User: The target is a LURP-one-related family protein from Bacillota, possibly just one domain of it: MKKLFIKQKVFKITDHYPITDENQETIYQVDQDFKLIGNTVRVSDKYGSELFVVSKEVFTLLPRFVVRFANGNEVVLKSRFTLFNKEIDIDPDGLKLFLKGDFFDHNFSLYENNTQIGSITEEYFTWGDTFVLTINDESKQDLIVAIMIAVDCIKDDQEKRR

The starting nanobody, numbered sequentially along its chain, is: QVQLVESGGGLVQPGGSLRLSCAASRSNFSLDLPGWYRQAPGKERESVASHIGGDSTYYADSVKGRFTISRDNAKNTVYLQMNSLKPEDTAVYYCTTVDPERERLSWGQGTQVTVSS

Co-folded model of the target and the binder:
């Protein structure tokens, strides 16, 4: 089980921010690019080598995100996020993940079937409020981070749609 | 309210160098993850370089190897050293800092950099 940290003071405020371990050492560098159609978020390691890219597909009926990994593999996150439905389908593997908790307050858990694979919580530290990502299944660490990024983009879209 | 003051812009020939500086208007204000953006005529504003935490920095691909961001915490100042300047670097350059109370970046008024023969 591994924990990752994002300070609230940078999340969605800066175009470039780190995701760190408990010692404040960078594990991921996140670079947002809202200048292109389809909004793109690039995620790199601490040396600047690309790990994966999250892109929002445009002109879809429901929000869809493509995650492209550095090895060339690609998955599509299909959100069925409505007022009462918090489910994410992952193609092509047919994986279904369920969100349990308060999606809008960044306090939720991700489940594969009945097994929790990760969670996000807000915690309060002397240096400021922080989002803590708990990675229960470390083999899915990159995917869990990509899902958090995609879920937050969906929240923004729904706030803009009245 | 804190204002950011940029300086060091000007006219320079291709291949030349400039150093931009940015300081907060009040000495009791600390720059937080400061960075630089630029906007060329008819284009959208773009991130050029920024501090992102610890010793980590971001650079746009178009400036990597030519531009260097640095800071002097004692002077509460952030710098952008621009070497091997190209006409494509012509833009207004803006200094930024995180403003968590307003949940946004704070921006300076900008300094013009013109790279021309």

Advisor: Every structure and outcome here is a computed prediction, not an assay result.

User: The first step makes L33A in the binder's CDR1 and Y58M in CDR2. The start has no reliable placement on the target, so neither old residue has known contacts. Should we consider this a downgrade?

Advisor: Yes, a predicted downgrade. The variant cannot be placed reliably either, so contacts offer no explanation. The start remains the running best.

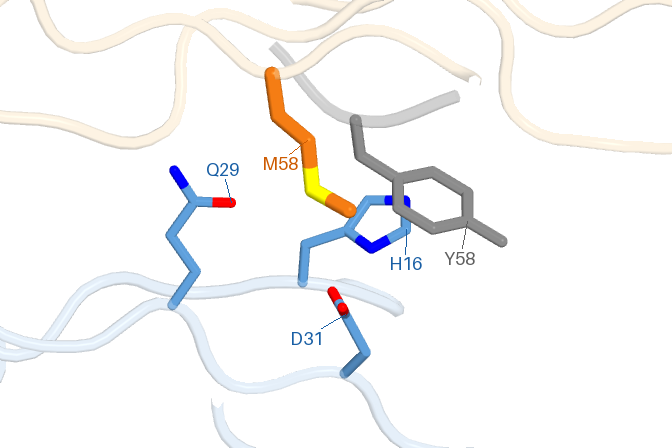
Y58M with target H16, Q29 and D31; in close-ups, the old side chain is gray, the new one orange and the target's residues blue. Only one of the repeated predictions is pictured each time, with dashes for its possible hydrogen bonds; a bond that most other predictions lack is treated as absent in the text.

User: Would D32V in CDR1, with I52G and T57I in CDR2, make the binder better? Again, the old residues have no known partners.

Advisor: Probably not; predicted binding looks worse. There is still no dependable binding mode, and no way to single out a replacement.

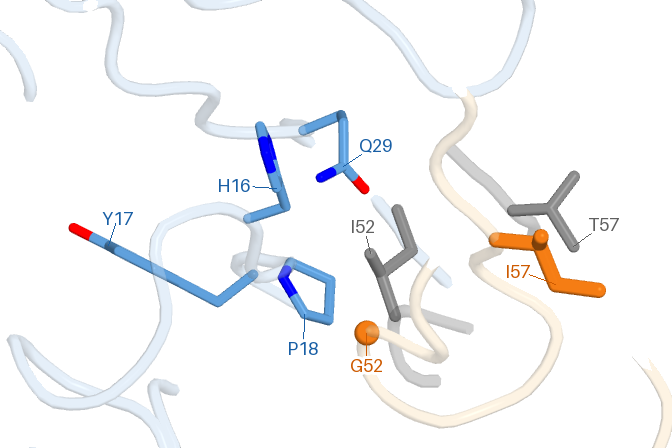
I52G and T57I with target H16, Y17, P18 and Q29.

User: Do G54R in CDR2 and P100W in CDR3, also at positions without known contacts, undermine the running best?

Advisor: No, they greatly improve predicted binding, and both carry forward. The binder now takes a defined position, with R54 against target Q24 and W100 against target K7, V10 and I13. Tryptophan's broad ring plausibly suits those nonpolar residues and the lysine's hydrocarbon stem, though the replacements arrive together and neither can claim the gain alone.

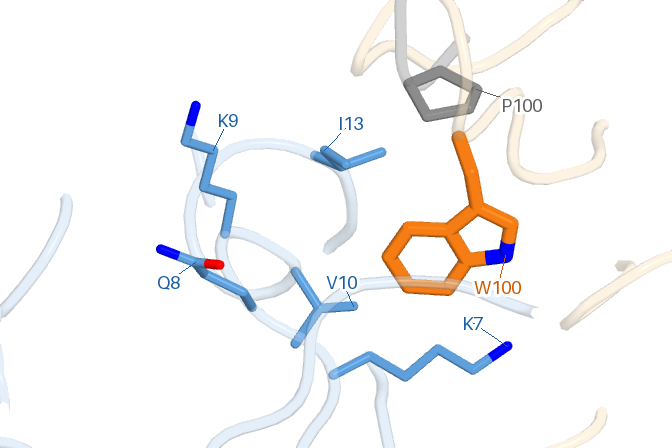
P100W with target K7, V10 and I13.

User: Binder G53, in CDR2, grazes target P18. G53T: keep or toss, binding-wise?

Advisor: Toss; predicted binding worsens sharply, and the defined placement disappears. Threonine may crowd the target, or the loop may need a backbone shape that glycine adopts more easily.

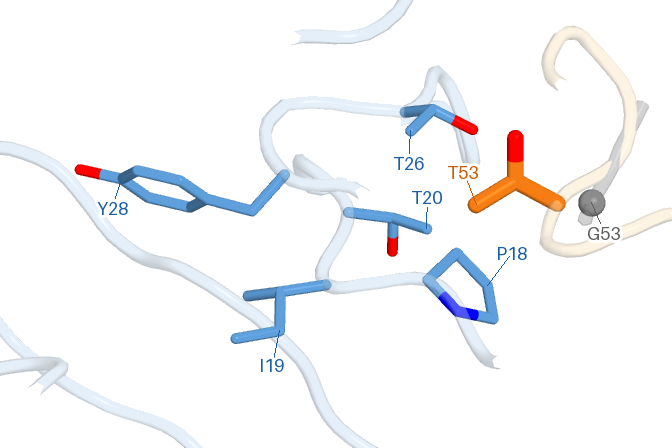
G53T laid onto the earlier design's pose, with target P18, T20 and T26.

User: Binder D32 forms a salt bridge with target K7, and L105, in CDR3, rests against target I13, T14 and F34. Is D32G with L105F a downgrade from the running best?

Advisor: Yes, a large predicted downgrade, with no trustworthy arrangement of the complex. Glycine cannot pair with the lysine, and phenylalanine may fit poorly in leucine's space. Either could be responsible.

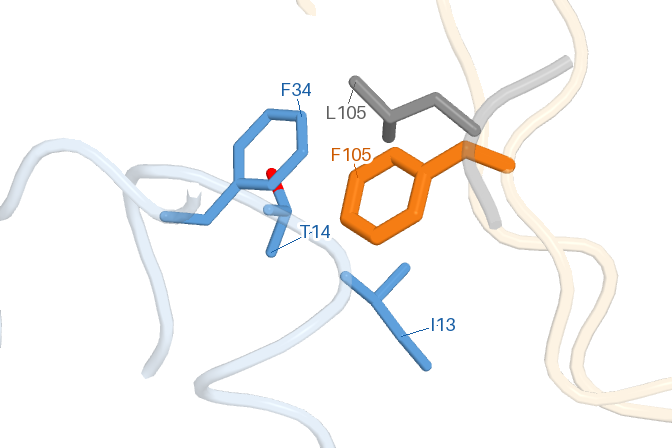
L105F laid onto the earlier design's pose, with target I13, T14 and F34.

User: Would L33Q, W100R and L105W improve the binder? L33 lies against target Y17 and P18, W100 against K7, V10 and I13, and L105 against I13, T14 and F34.

Advisor: Probably not; it looks far worse in the prediction and has no settled position. Glutamine and arginine bring polar groups to largely nonpolar contacts, arginine may repel target K7, and tryptophan adds considerable bulk. These possible causes cannot be separated.

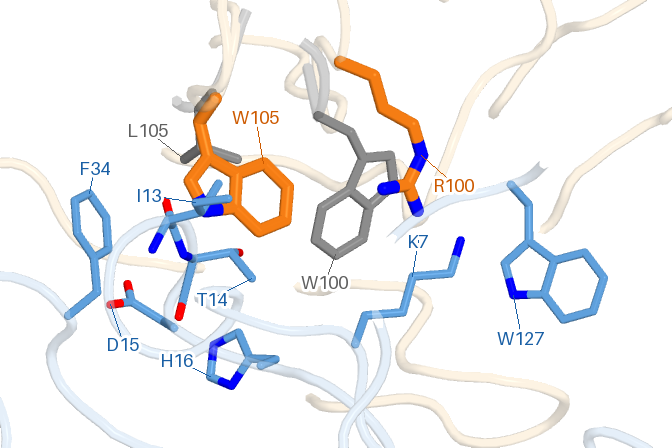
L105W and W100R laid onto the earlier design's pose, with target K7, I13, T14 and F34.

User: Binder Y58 sits against target H16 and D31. Does Y58I undermine what the running best does well?

Advisor: Yes, predicted binding falls steeply, and the binder can no longer be placed with confidence. As the only replacement, it suggests that this site wants a flat aromatic ring beside the histidine, which branched isoleucine cannot supply.

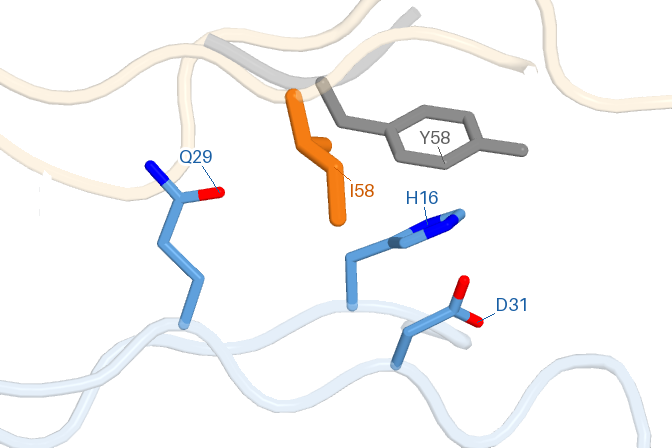
Y58I with target H16, Q29 and D31.

User: In CDR2, D55 hydrogen-bonds to target T26, backbone included, and forms a salt bridge with K46. Binder S56 brushes target T26, Q29 and K46, while L105 contacts I13, T14 and F34. D55F, S56D and L105P: keep or toss?

Advisor: Toss; modelled binding is much worse, with no reliable placement. Phenylalanine cannot make the aspartate's polar bonds, and a new aspartate next door may not substitute. Proline could also distort CDR3.

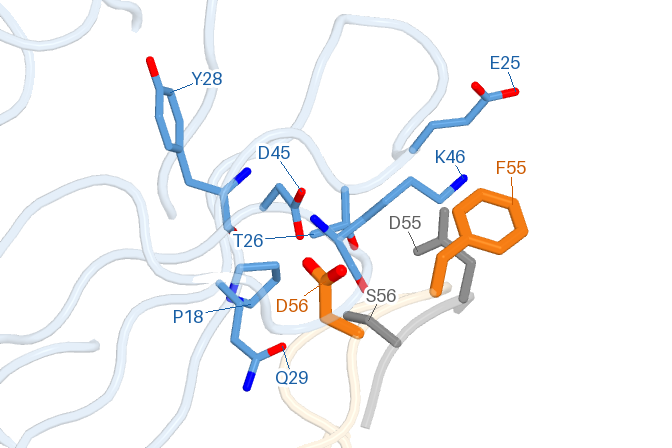
S56D and D55F laid onto the earlier design's pose, with target T26, Q29 and K46.

User: Binder L33 contacts target Y17 and P18, R54 contacts Q24, and R104, in CDR3, just reaches I13. Should L33I, R54Y and R104K count as a downgrade?

Advisor: Yes, a large one in the prediction. I33 meets target V10 and T14 instead, Y54 finds no consistent partner, and K104 still only skims I13. Binder D32 and W100 both lose target K7. Isoleucine branches closer to the backbone than leucine and may disturb this region, although it is not tested alone.

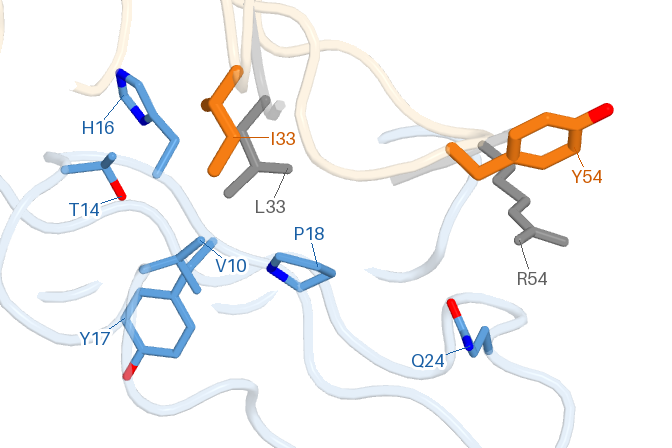
L33I and R54Y with target V10, T14, Y17, P18 and Q24.

User: Would W100P with E103L make the binder better? W100 covers target K7, V10 and I13; E103, also in CDR3, touches I13 and K9 and forms a salt bridge with the latter.

Advisor: Probably not; predicted binding looks far worse. P100 makes no lasting contact, L103 keeps only target I13, and the binder shifts. Its D32 trades target K7 for K9, while S50 loses target H16 and I52 loses P18. Removing the tryptophan plausibly removes an anchor, but the replacements are confounded.

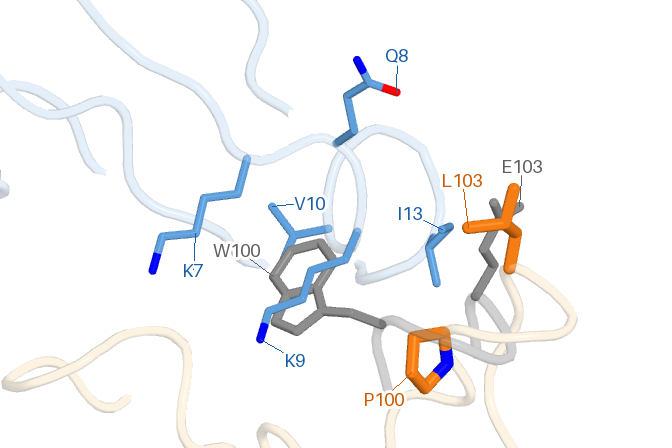
E103L and W100P with target K7, K9, V10 and I13.

User: Does E103M alone undermine the running best, given the glutamate's salt bridge to target K9 and contact with I13?

Advisor: No, it keeps pace in predicted binding. Methionine lies against both K9 and I13 without the charge pair, suggesting that the salt bridge is dispensable when nonpolar contact remains. The running best keeps E103.

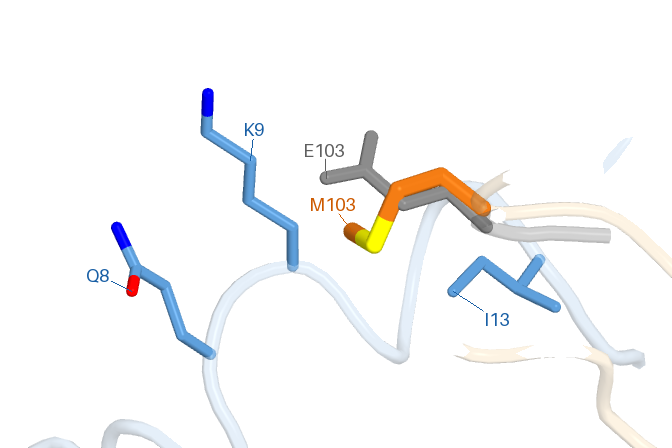
E103M with target Q8, K9 and I13.

User: Binder I52 nestles against target H16, Y17, P18 and Q29. I52L: keep or toss?

Advisor: Keep; predicted binding improves, making this the running best. Leucine retains H16, P18 and Q29 but not Y17, so the contacts alone do not explain the gain. Its different branching may fit this surface more comfortably.

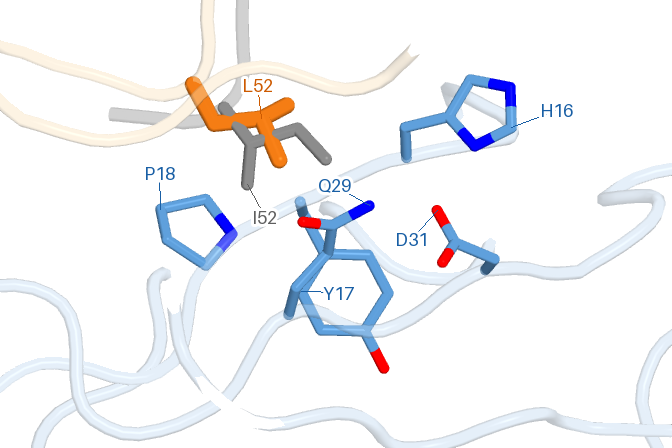
I52L with target H16, Y17, P18 and Q29.

User: Binder R54 now hydrogen-bonds to the backbone of target N23. D55 hydrogen-bonds to target T26 but sits near the like-charged E25, and E103 pairs with target K9. Is the variant with R54Y, D55G and E103N a downgrade?

Advisor: Yes, a severe predicted downgrade, leaving the binding mode uncertain. Glycine removes possible repulsion from E25, but also the side chain that bonds to T26. Since methionine is tolerated at 103, the CDR2 replacements are reasonable suspects, though asparagine may behave differently.

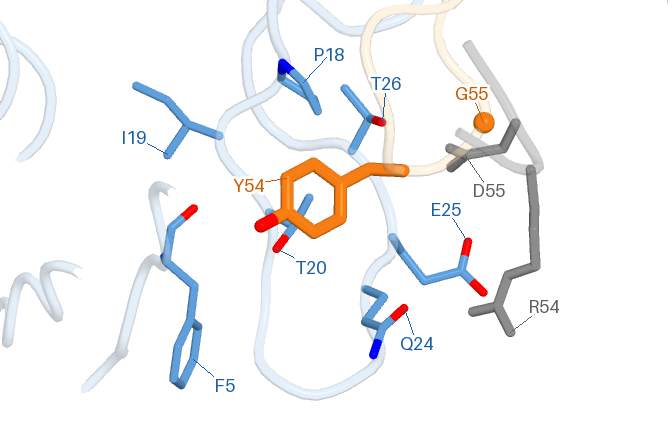
R54Y and D55G laid onto the earlier design's pose, with target Q24, E25 and T26.

User: Would T57S, Y58W and E103L give a better binder? T57 lightly touches target Q29, Y58 rests on H16 and D31, and E103 has its salt bridge to K9.

Advisor: Probably, yes; predicted binding improves, and all three carry forward. S57 makes a backbone hydrogen bond to target Q29. W58 keeps the tyrosine's contacts and adds a hydrogen bond to D31, while L103 lies against K9 and I13. Binder L52 also gains target Y17, and S56 hydrogen-bonds to target Q29 and the backbone of K46.

Tryptophan offers both an aromatic face and a ring NH suited to aspartate, but the gain belongs to the group.

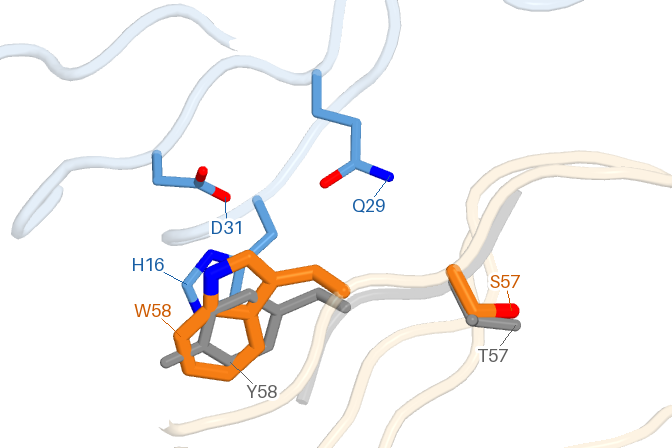
Y58W and T57S with target H16, Q29 and D31.

User: In CDR2, S50 touches target H16, while S56 sits against T26 and K46 and makes those hydrogen bonds. V98, in CDR3, contacts target I13 and T14. Do S50E, S56R and V98M undermine the running best?

Advisor: Yes, heavily, according to the prediction, and no dependable placement remains. Each replacement lengthens a side chain already touching the target, so crowding is plausible. Arginine also brings positive charge near target K46.

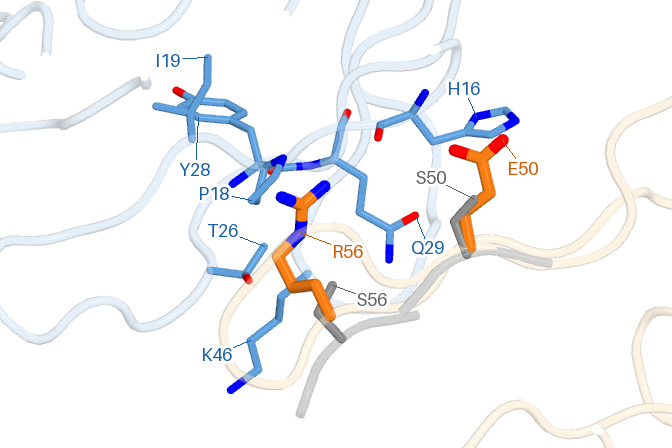
S56R and S50E laid onto the earlier design's pose, with target H16, T26, Q29 and K46.

User: Binder S50 contacts target H16, S56 bonds to Q29 and the K46 backbone, and R104 grazes I13. S50Y, S56G and R104G: keep or toss?

Advisor: Toss; computed binding drops sharply, and the binder's position becomes unclear. Tyrosine may be too large beside H16, position 56 loses its hydroxyl, and the glycines may loosen their loops. No single cause is isolated.

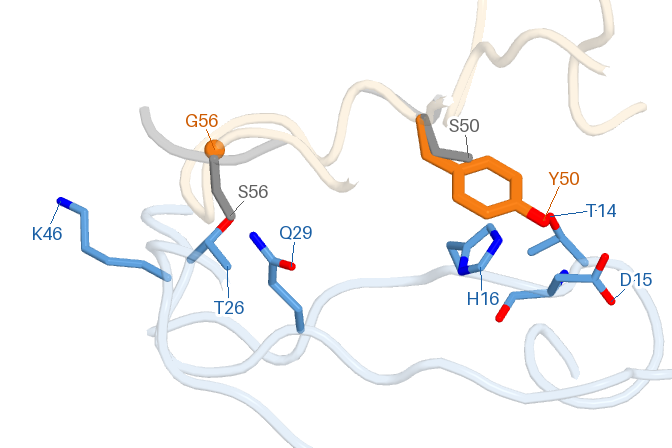
S50Y and S56G laid onto the earlier design's pose, with target H16, T26, Q29 and K46.

User: Binder L33 still lies against target Y17 and P18. Should L33V be considered a downgrade?

Advisor: Yes, a large predicted downgrade. Valine contacts target V10 and T14 instead. Binder D32 loses its salt bridge to K7, and W100 loses K7 and V10. Binder D55 gains contact with target E25 and hydrogen bonds to T26, without making up the difference.

This echoes L33I, now with the replacement isolated. Leucine's shape and reach appear to matter here, beyond simply being nonpolar.

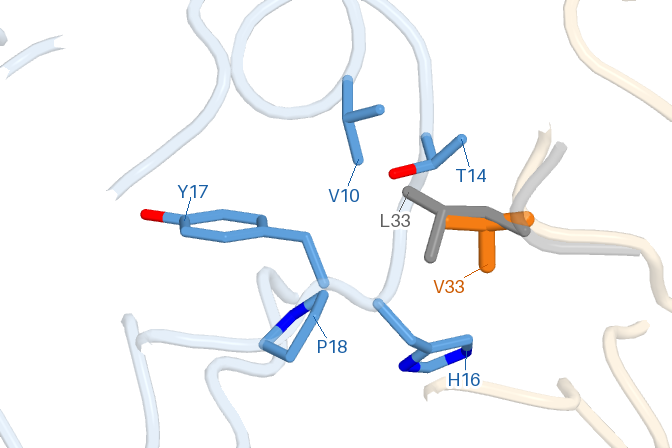
L33V with target V10, T14, Y17 and P18.

User: Would G53L with W58T make the binder better? G53 skims target T26, and W58 rests on H16 and D31, hydrogen-bonding to the latter.

Advisor: Probably not; it looks much worse in the prediction, with no credible placement. Adding a side chain at 53 and removing the ring at 58 each resemble an earlier unfavorable single replacement, so both may contribute.

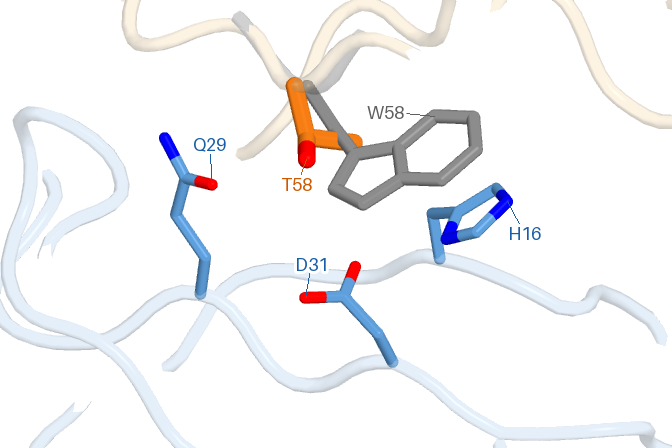
W58T laid onto the earlier design's pose, with target H16, Q29 and D31.

User: Which design is best overall?

Advisor: The one carrying I52L, G54R, T57S, Y58W, P100W and E103L, predicted to bind far better than the start and with a confidently modelled interface: QVQLVESGGGLVQPGGSLRLSCAASRSNFSLDLPGWYRQAPGKERESVASHLGRDSSWYADSVKGRFTISRDNAKNTVYLQMNSLKPEDTAVYYCTTVDWERLRLSWGQGTQVTVSS

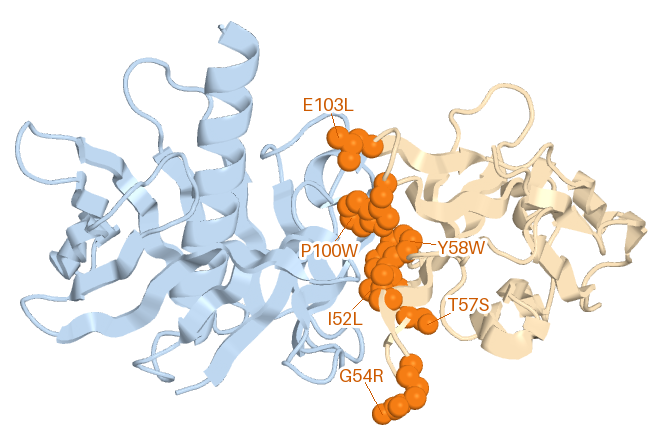
The whole final complex, with the target pale blue, the binder pale orange and side chains that differ from the start as orange spheres.

User: What does this target want from a binder?

Advisor: The predictions favor nonpolar CDR3 side chains around the target's helical V10 and I13: W100, supported by V98, L103 and L105. Position 103 does not appear to need a charge. Along the target's H16, Y17 and P18 strand, they favor leucines at binder 33 and 52, glycine at 53, and an aromatic at 58, where tryptophan also bonds to target D31. Those four positions have the clearest evidence from single replacements.

Polar contacts complete the modelled interface. Binder D32 pairs with target K7, R54 with E25, and D55 with K46, while S56 and the S57 backbone bond to Q29. Framework Y37 and S47 hydrogen-bond to target D15 and H16, respectively. Like charges remain close, binder D55 to target E25 and binder R45 to target K35, with no evidence that removing them helps.

The predictions argue against branching near the backbone at 33, adding a side chain at 53, and losing the ring at 58. More tentatively, since these come from combined replacements, they disfavor giving up W100, D32 or D55, or putting bulk in place of S50, S56 or L105.